User: The target is a Clostridium HTH cro/C1-type domain-containing protein, possibly just one domain of it.

Target sequence: MKNNLKKLIAENNANIEEVAKETGIGRTTIYQIMNTKCVPNVEYAFRLSKYFNVLIEELFFSDEEK

Starting antibody Fv: VH: QVQLVESGGGVVKPGGSLRVSCVVSGFPVDDDVMHWVRQAPGKGLEWVSSINPDGIKTNYAESVKGRFTISRDNAKNSLYLQMNSLRAEDTAVYYCARQARRSPGGPIEDPWGQGTLVTVSS VL: QAVVTQPPSVSGAPGQRVIISCTGSGSLGNEDAVVHWYQQLPGTAPKLLIYGNNRRPSGVPDRFSGSKSGTSASLAITGLQAEDEADYYCQSYEKVHVWVFGGGTKLTVL

Computed backbone of the complex, before any changes:
Amino acid sequence: MKNNLKKLIAENNANIEEVAKETGIGRTTIYQIMNTKCVPNVEYAFRLSKYFNVLIEELFFSDEEK
Amino acid sequence: QVQLVESGGGVVKPGGSLRVSCVVSGFPVDDDVMHWVRQAPGKGLEWVSSINPDGIKTNYAESVKGRFTISRDNAKNSLYLQMNSLRAEDTAVYYCARQARRSPGGPIEDPWGQGTLVTVSS
Amino acid sequence: QAVVTQPPSVSGAPGQRVIISCTGSGSLGNEDAVVHWYQQLPGTAPKLLIYGNNRRPSGVPDRFSGSKSGTSASLAITGLQAEDEADYYCQSYEKVHVWVFGGGTKLTVL
């Protein structure tokens, strides 16, 4: 599963410490998701999409070429 | 057809209070981050405040923090700005704005409303 | 605190090309940050002109284009027309859901 988390962080000038605090997701896990080193569970995926207020499919999408 | 209508502007003395409202028709805004943006006469656009869809997470420009309160009523598709301790520099046209839910960056979705004029004057 | 700067005014004759710059610190210092542009015709509310640095919404003529390089963004208008006389604002982010506008640029068509 691929994602746009790294892109969204850059686009919004987001602070990773604040993302972690507001989502309850560990900072290390956020970095791993940004670098496609882990696939978040549904709850984490939902929390991240709500933090940026984007549609979840704008943030997470299938392993198909994007 | 999406339409935003701001209202509640008027003339008020320094130190006074005023509440402006925005009603949106043609589109439900209950999933959108909503903003207030103001423009002093003959001046540029200035961001004022934002509120998340759930009505809990809010942000304020430093110039209004502690004096202004943003709120929303999703059942009425409406946004509010309670302005207390008003100052001359708060004189402006106040616009409500809808932030796009898409990447990149979430720009302000068209249309804007006409705005509502707040004048703080002795 | 992010500071976003635009020239106060630019001018050009009909048919010419003009460029409006948008520069700053904070969010604009990030090479991956995005800038949006708004046009405000005299006596009207603003409208979205360019988003995501260089994307045009439906209905915006292709003579309007945007670009971003490093800490600087630009709006270019080619084939300048009288109806382009307006104020132009760039917008970026202080942080998530917290915006910052440039001071605006008045475009005069000579």

How does this design sit on the target?

Model: Structures and effects alike are computed here, with nothing measured in a lab. Numbering is sequential along each chain. Binder residues are marked HC (heavy chain) or LC (light chain), and unmarked residues are the target's.

LC Asp32, LC Val34 and LC Tyr93 rest against helical Ala10, Glu11 and Asn12, respectively. LC Val96 nestles among Asn12, Ala14, Tyr51 and Phe52, while LC Glu94 and LC His97 hydrogen-bond to Asn13 and Tyr51. HC Asp31, HC Val33 and HC Pro53 gather around Asn53 in a target loop. HC Arg101 lies along Leu55, and HC Lys57 forms a salt bridge with Glu22. This design is the first reference for comparison.

User: What happens with HC Pro104 to His and LC Val96 to Ile?

Model: The pair is predicted to be neutral, so the reference stays. In CDR-H3, the proline only grazes Glu11, whereas histidine hydrogen-bonds to Lys7. In CDR-L3, isoleucine keeps valine's contacts except Ala14. Elsewhere, HC Ser103 gains a bond to Glu58 while HC Asp31 and HC Pro53 let go of Asn53, so gains and losses may cancel.

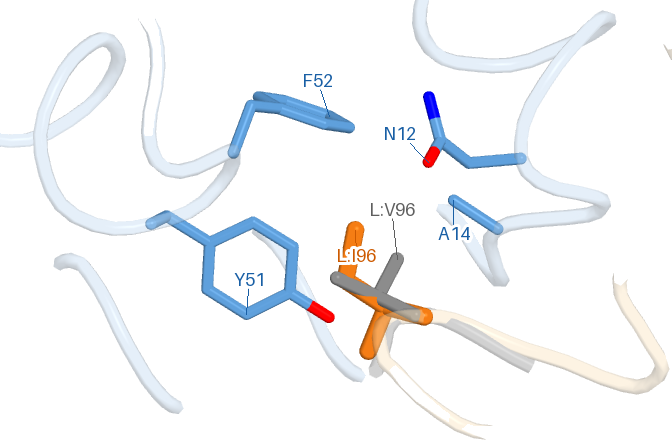
LC Val96 to Ile, with the old side chain gray, the new one orange, and target Asn12, Ala14, Tyr51 and Phe52 blue. Here and below, any dashes link polar atoms that lie close in one sampled model; the text follows the consensus of the predictions, so the two can differ.

User: And HC Asp31 to Tyr with HC Asp32 to Thr, in CDR-H1?

Model: Computed binding goes down, and both edits are dropped. In the reference, HC Asp31 makes a backbone hydrogen bond with Asn53, which HC Asp32 just brushes. The variant has no reliable placement on the target, so the contacts cannot show whether added bulk or lost negative charge matters.

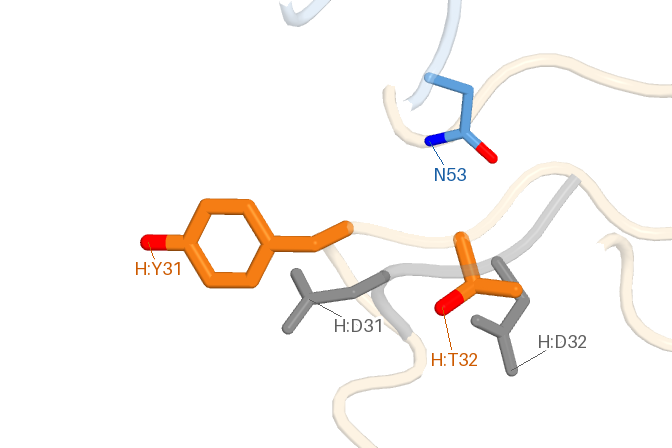
HC Asp31 to Tyr and HC Asp32 to Thr, near target Asn53.

User: What about HC Arg101 to Pro with LC Asp32 to Tyr?

Model: This design is predicted to weaken binding greatly and is set aside. The CDR-H3 arginine lies against Leu55 and pairs with it backbone to backbone, while the CDR-L1 aspartate touches Ala10. Proline lacks both a long side chain and a backbone NH, which could matter, but with no dependable pose neither edit can be singled out.

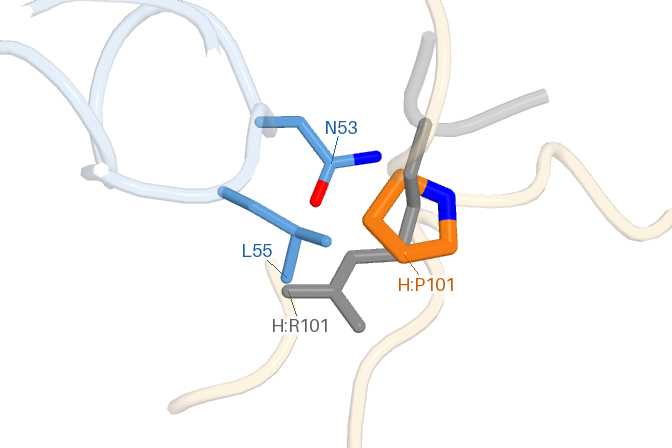
HC Arg101 to Pro, with target Asn53 and Leu55.

User: How do HC Arg101 to Gln, LC Asp32 to Thr and LC Val96 to Pro fare?

Model: Computed binding falls sharply, leaving the reference unchanged. The edits disturb the contacts with Leu55, Ala10 and the patch around Tyr51 all at once, and no convincing complex emerges. Replacing HC Arg101 is common to this design and the previous one, which casts suspicion on it without isolating it.

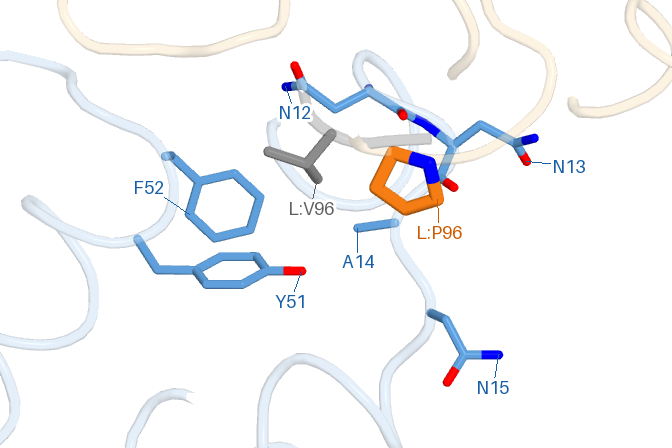
LC Val96 to Pro, laid onto the earlier design's pose, near target Asn12, Ala14, Tyr51 and Phe52.

User: What does LC Tyr93 to Thr do?

Model: It is predicted to be beneficial, and this design becomes the reference. Both side chains lie against Asn12 from CDR-L3, so the aromatic ring is dispensable for that contact. Compact, polar threonine may fit more easily beside the asparagine. The heavy chain's contacts shift too: HC Ser103 meets Glu58, while HC Asp31 loses its bond to Asn53 and HC Pro53 its contact there.

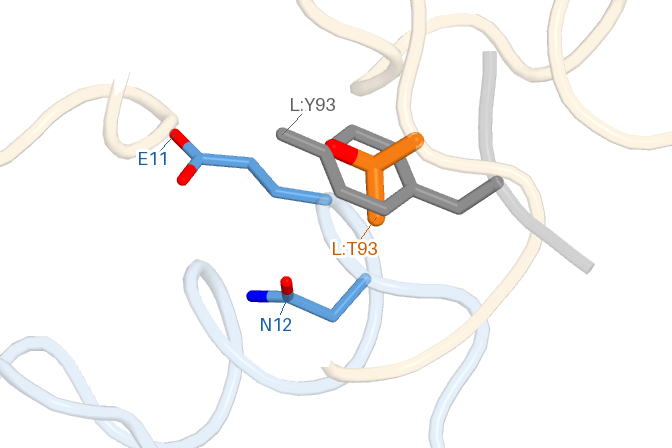
LC Tyr93 to Thr, beside target Glu11 and Asn12.

User: What about LC Asp32 to Tyr with LC Ala33 to Val?

Model: Together they are predicted to be strongly deleterious, and neither is kept. Tyrosine touches Ala10 just as aspartate does. Valine reaches Asn13, where alanine has no lasting target contact, but LC Val96 stops resting on Asn12. Enlarging adjacent CDR-L1 residues may crowd this stretch and displace CDR-L3.

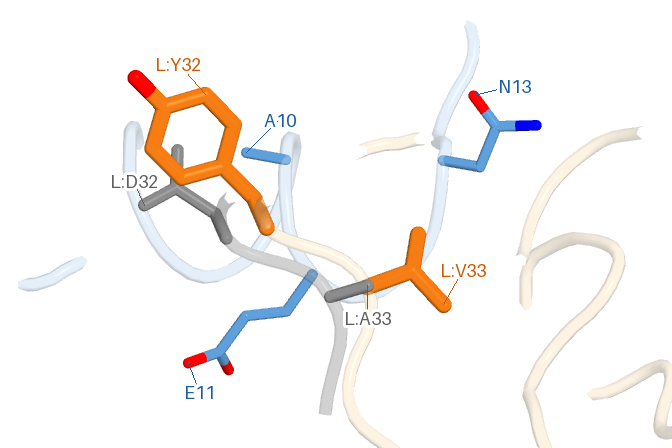
LC Asp32 to Tyr and LC Ala33 to Val, with target Ala10, Glu11 and Asn13.

User: And LC Ala33 to Val alone?

Model: Computed binding drops, though less steeply, and the reference holds. Valine again reaches Asn13, and LC Val96 again loses its packing on Asn12. LC Asn30 also gives up a hydrogen bond to the Ala10 backbone, and HC Ser103 leaves Glu58. The branched side chain seems to gain its contact at the expense of others, and in this setting the tyrosine apparently adds to the cost.

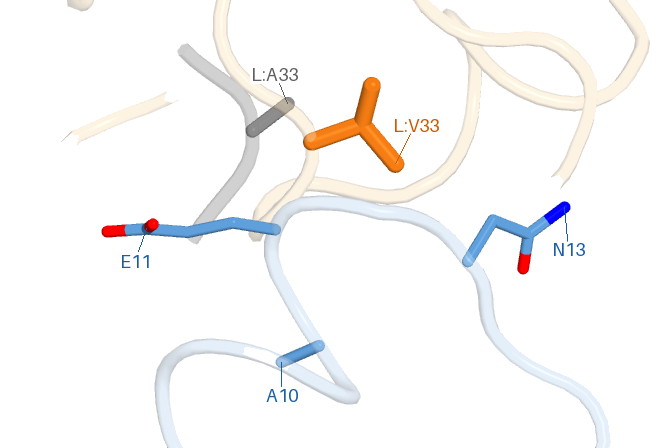
LC Ala33 to Val, with target Ala10, Glu11 and Asn13.

User: How about LC Val34 to Ile with LC Lys95 to Gln?

Model: Computed binding is essentially level, so these are not carried forward. Isoleucine sits against Glu11 as valine does. Glutamine hydrogen-bonds to the Asn13 backbone, where lysine only skims Asn12 and Asn13. That gain may be offset by the loss of HC Arg101's backbone bond to Leu55 and HC Ser103's contact with Glu58.

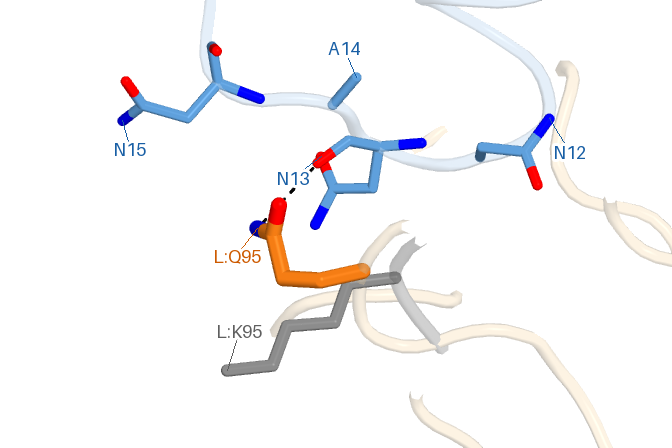
LC Lys95 to Gln, near target Asn12, Asn13, Ala14 and Asn15.

User: What comes of HC Asp31 to Ser, HC Val33 to Lys and LC Val96 to Met?

Model: The prediction is much weaker binding, so the reference stands. There, HC Asp31 lightly touches Lys50 and Asn53, HC Val33 leans on Asn53, and LC Val96 fills its patch while sharing a backbone bond with Asn12. Long, flexible lysine or methionine might fit poorly where compact valines sit, but the variant's pose is too uncertain to tell.

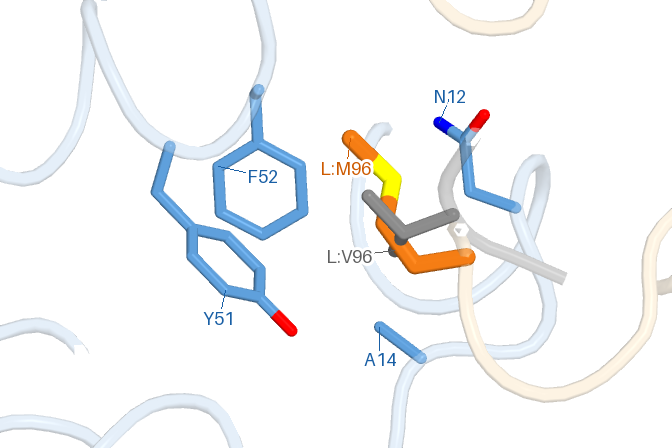
LC Val96 to Met, among target Asn12, Ala14, Tyr51 and Phe52.

User: And HC Lys57 to His, HC Arg101 to Gln and LC Thr93 to Met?

Model: Computed binding goes far down, and all are discarded. In this reference, HC Lys57 pairs with Glu18, HC Arg101 covers Asn53 and Leu55, and LC Thr93 meets Asn12. The edits remove two dependable positive charges and lengthen the threonine position. Any of these could contribute, and there is no trustworthy pose to examine.

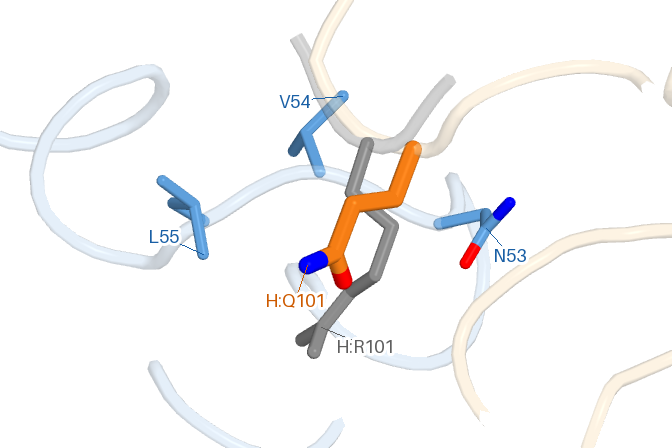
HC Arg101 to Gln, near target Asn53, Val54 and Leu55.

User: What about HC Gly105 to Asp with LC Thr93 to Pro?

Model: A large loss of binding is predicted, so the reference remains. The CDR-H3 glycine sits at the edge of Glu11, where an aspartate could be repelled. Proline could reshape CDR-L3 where threonine meets Asn12. Both explanations are tentative, because the variant finds no well-defined position.

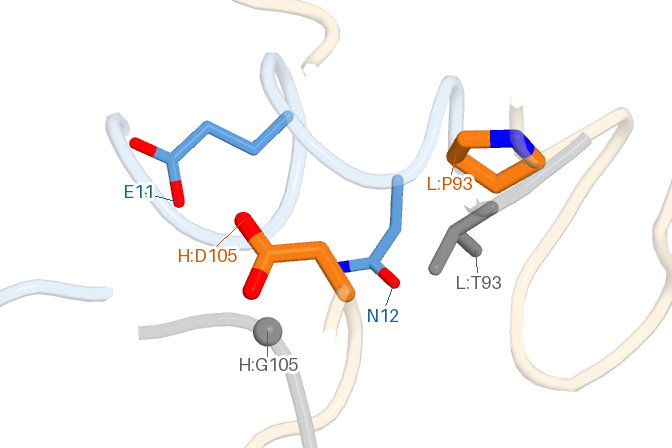
LC Thr93 to Pro and HC Gly105 to Asp, with target Glu11 and Asn12.

User: How do LC Val34 to Leu and LC Val96 to Pro fare?

Model: They are predicted to strengthen binding, making this the new reference. Leucine keeps the contact with Glu11, perhaps covering its aliphatic stem better. Proline retains Asn12, Ala14 and Tyr51, though not valine's Phe52 contact or backbone bond, and may stiffen the loop. HC Asp31 regains its bond to Asn53, while HC Arg101 loses its bond to Leu55 and HC Ser103 leaves Glu58. Neither edit can take sole credit, but proline, earlier part of a poor combination, is tolerated here.

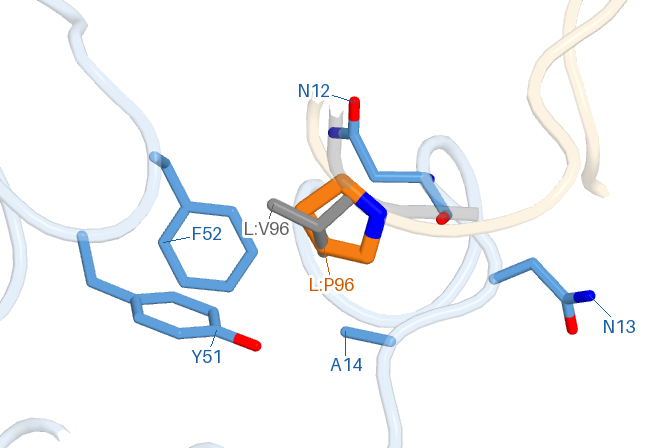
LC Val96 to Pro, near target Asn12, Asn13, Ala14, Tyr51 and Phe52.

User: What does LC Leu34 to Lys do?

Model: Computed binding declines steeply, so leucine stays. Lysine still lies against Glu11 but forms no salt bridge, and HC Pro104 picks up Leu8. Since valine, isoleucine and leucine are all accommodated, this position seems to need a nonpolar side chain. Enclosing a charge without a partner could be costly, even close to a glutamate.

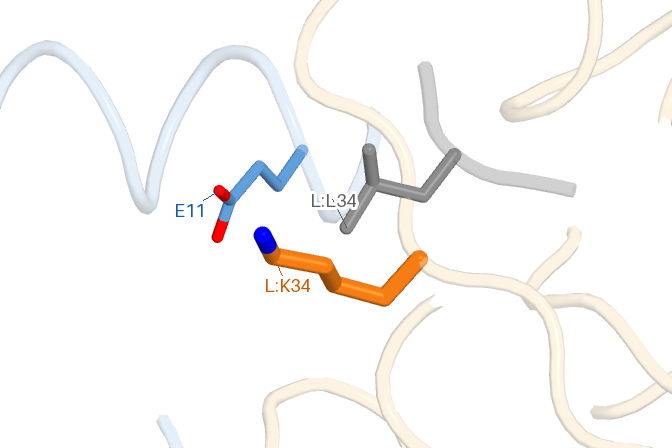
LC Leu34 to Lys, beside target Glu11.

User: What about HC Asn52 to Leu, HC Pro104 to Lys and LC Asp32 to Tyr?

Model: Computed binding goes up, and all three enter the reference. In CDR-H2, leucine lightly meets Lys50 and Tyr51, where asparagine has no steady contact. Lysine replaces proline's glancing touch on Glu11 with packing and a backbone hydrogen bond at Glu58, an acidic spot that may suit it. Tyrosine stays on Ala10, and HC Arg101 adds Val54. The gain belongs to the group, and the tyrosine's presence in earlier losses suggests its value depends on context.

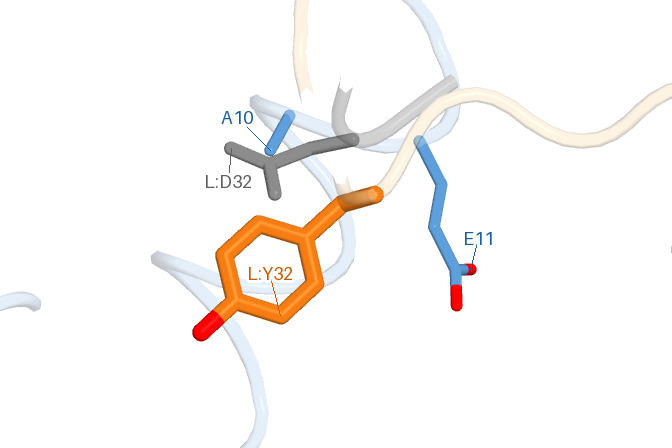
LC Asp32 to Tyr, with target Ala10 and Glu11.

User: And HC Asp31 to Ser, HC Ser103 to Arg and LC Tyr32 to Ile?

Model: The effect is predicted to be neutral, and the reference is retained. The new serine preserves the bond to Asn53, as fits a contact made through the binder's backbone. Arginine, like the serine it replaces, only brushes Leu55 and Glu58. Isoleucine loses tyrosine's contact with Ala10, and LC Asn30 loses its bond there. The contacts do not explain why this costs so little.

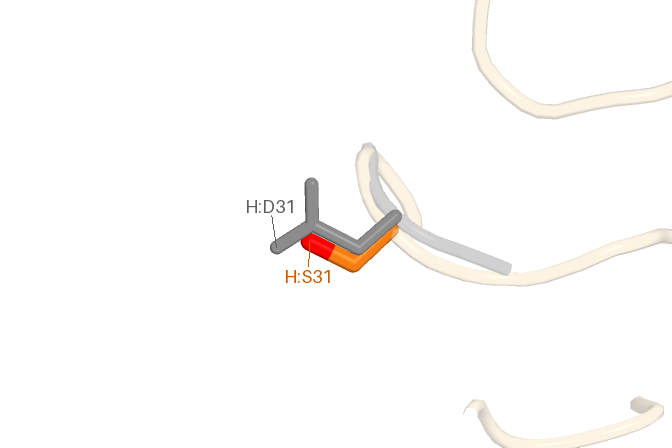
HC Asp31 to Ser, with no target residue close enough to be drawn.

User: What happens with HC Lys57 to Ile?

Model: This edit is predicted to be highly deleterious and is not adopted. The CDR-H2 lysine forms a salt bridge with helical Glu22, whereas isoleucine makes no lasting target contact. A new bridge from LC Lys95 to Glu18 does not compensate. Reach and positive charge both appear to matter here.

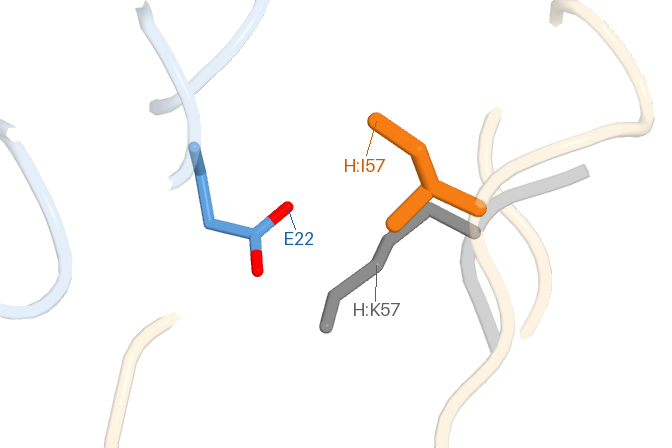
HC Lys57 to Ile, near target Glu22.

User: Which design is best overall, and what does this target want?

Model: The best carries HC Asn52 to Leu, HC Pro104 to Lys, LC Asp32 to Tyr, LC Val34 to Leu, LC Tyr93 to Thr and LC Val96 to Pro. Its interface is confidently modelled, and its predicted binding is far stronger than the starting design's.

Its sequence: VH: QVQLVESGGGVVKPGGSLRVSCVVSGFPVDDDVMHWVRQAPGKGLEWVSSILPDGIKTNYAESVKGRFTISRDNAKNSLYLQMNSLRAEDTAVYYCARQARRSKGGPIEDPWGQGTLVTVSS VL: QAVVTQPPSVSGAPGQRVIISCTGSGSLGNEYALVHWYQQLPGTAPKLLIYGNNRRPSGVPDRFSGSKSGTSASLAITGLQAEDEADYYCQSTEKPHVWVFGGGTKLTVL

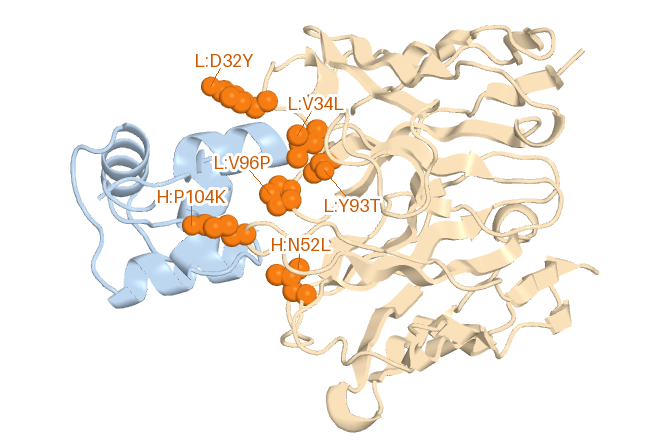
The whole final complex, with the target pale blue, the binder pale orange, and side chains that differ from the start as orange spheres.

The predictions favor a close light-chain fit from Ala10 to Ala14: small alanine at LC 33, a nonpolar residue at LC 34 against Glu11, and threonine at LC 93 against Asn12. Compact proline or valine at LC 96 spans Asn12, Ala14 and Tyr51, flanked by hydrogen bonds from LC Glu94 and LC His97.

On the heavy chain, they favor lysine at HC 57 facing Glu22. They also support HC Arg101 along Asn53 to Leu55, HC Val33 against Asn53, and HC Lys104 at Glu58, though these are only tested in combinations. HC 31 and LC 32 appear more flexible in what they accept.

The clearest things to avoid, by these predictions, are valine's extra bulk at LC 33, lysine at LC 34 despite the nearby glutamate, and trading away the HC Lys57 salt bridge.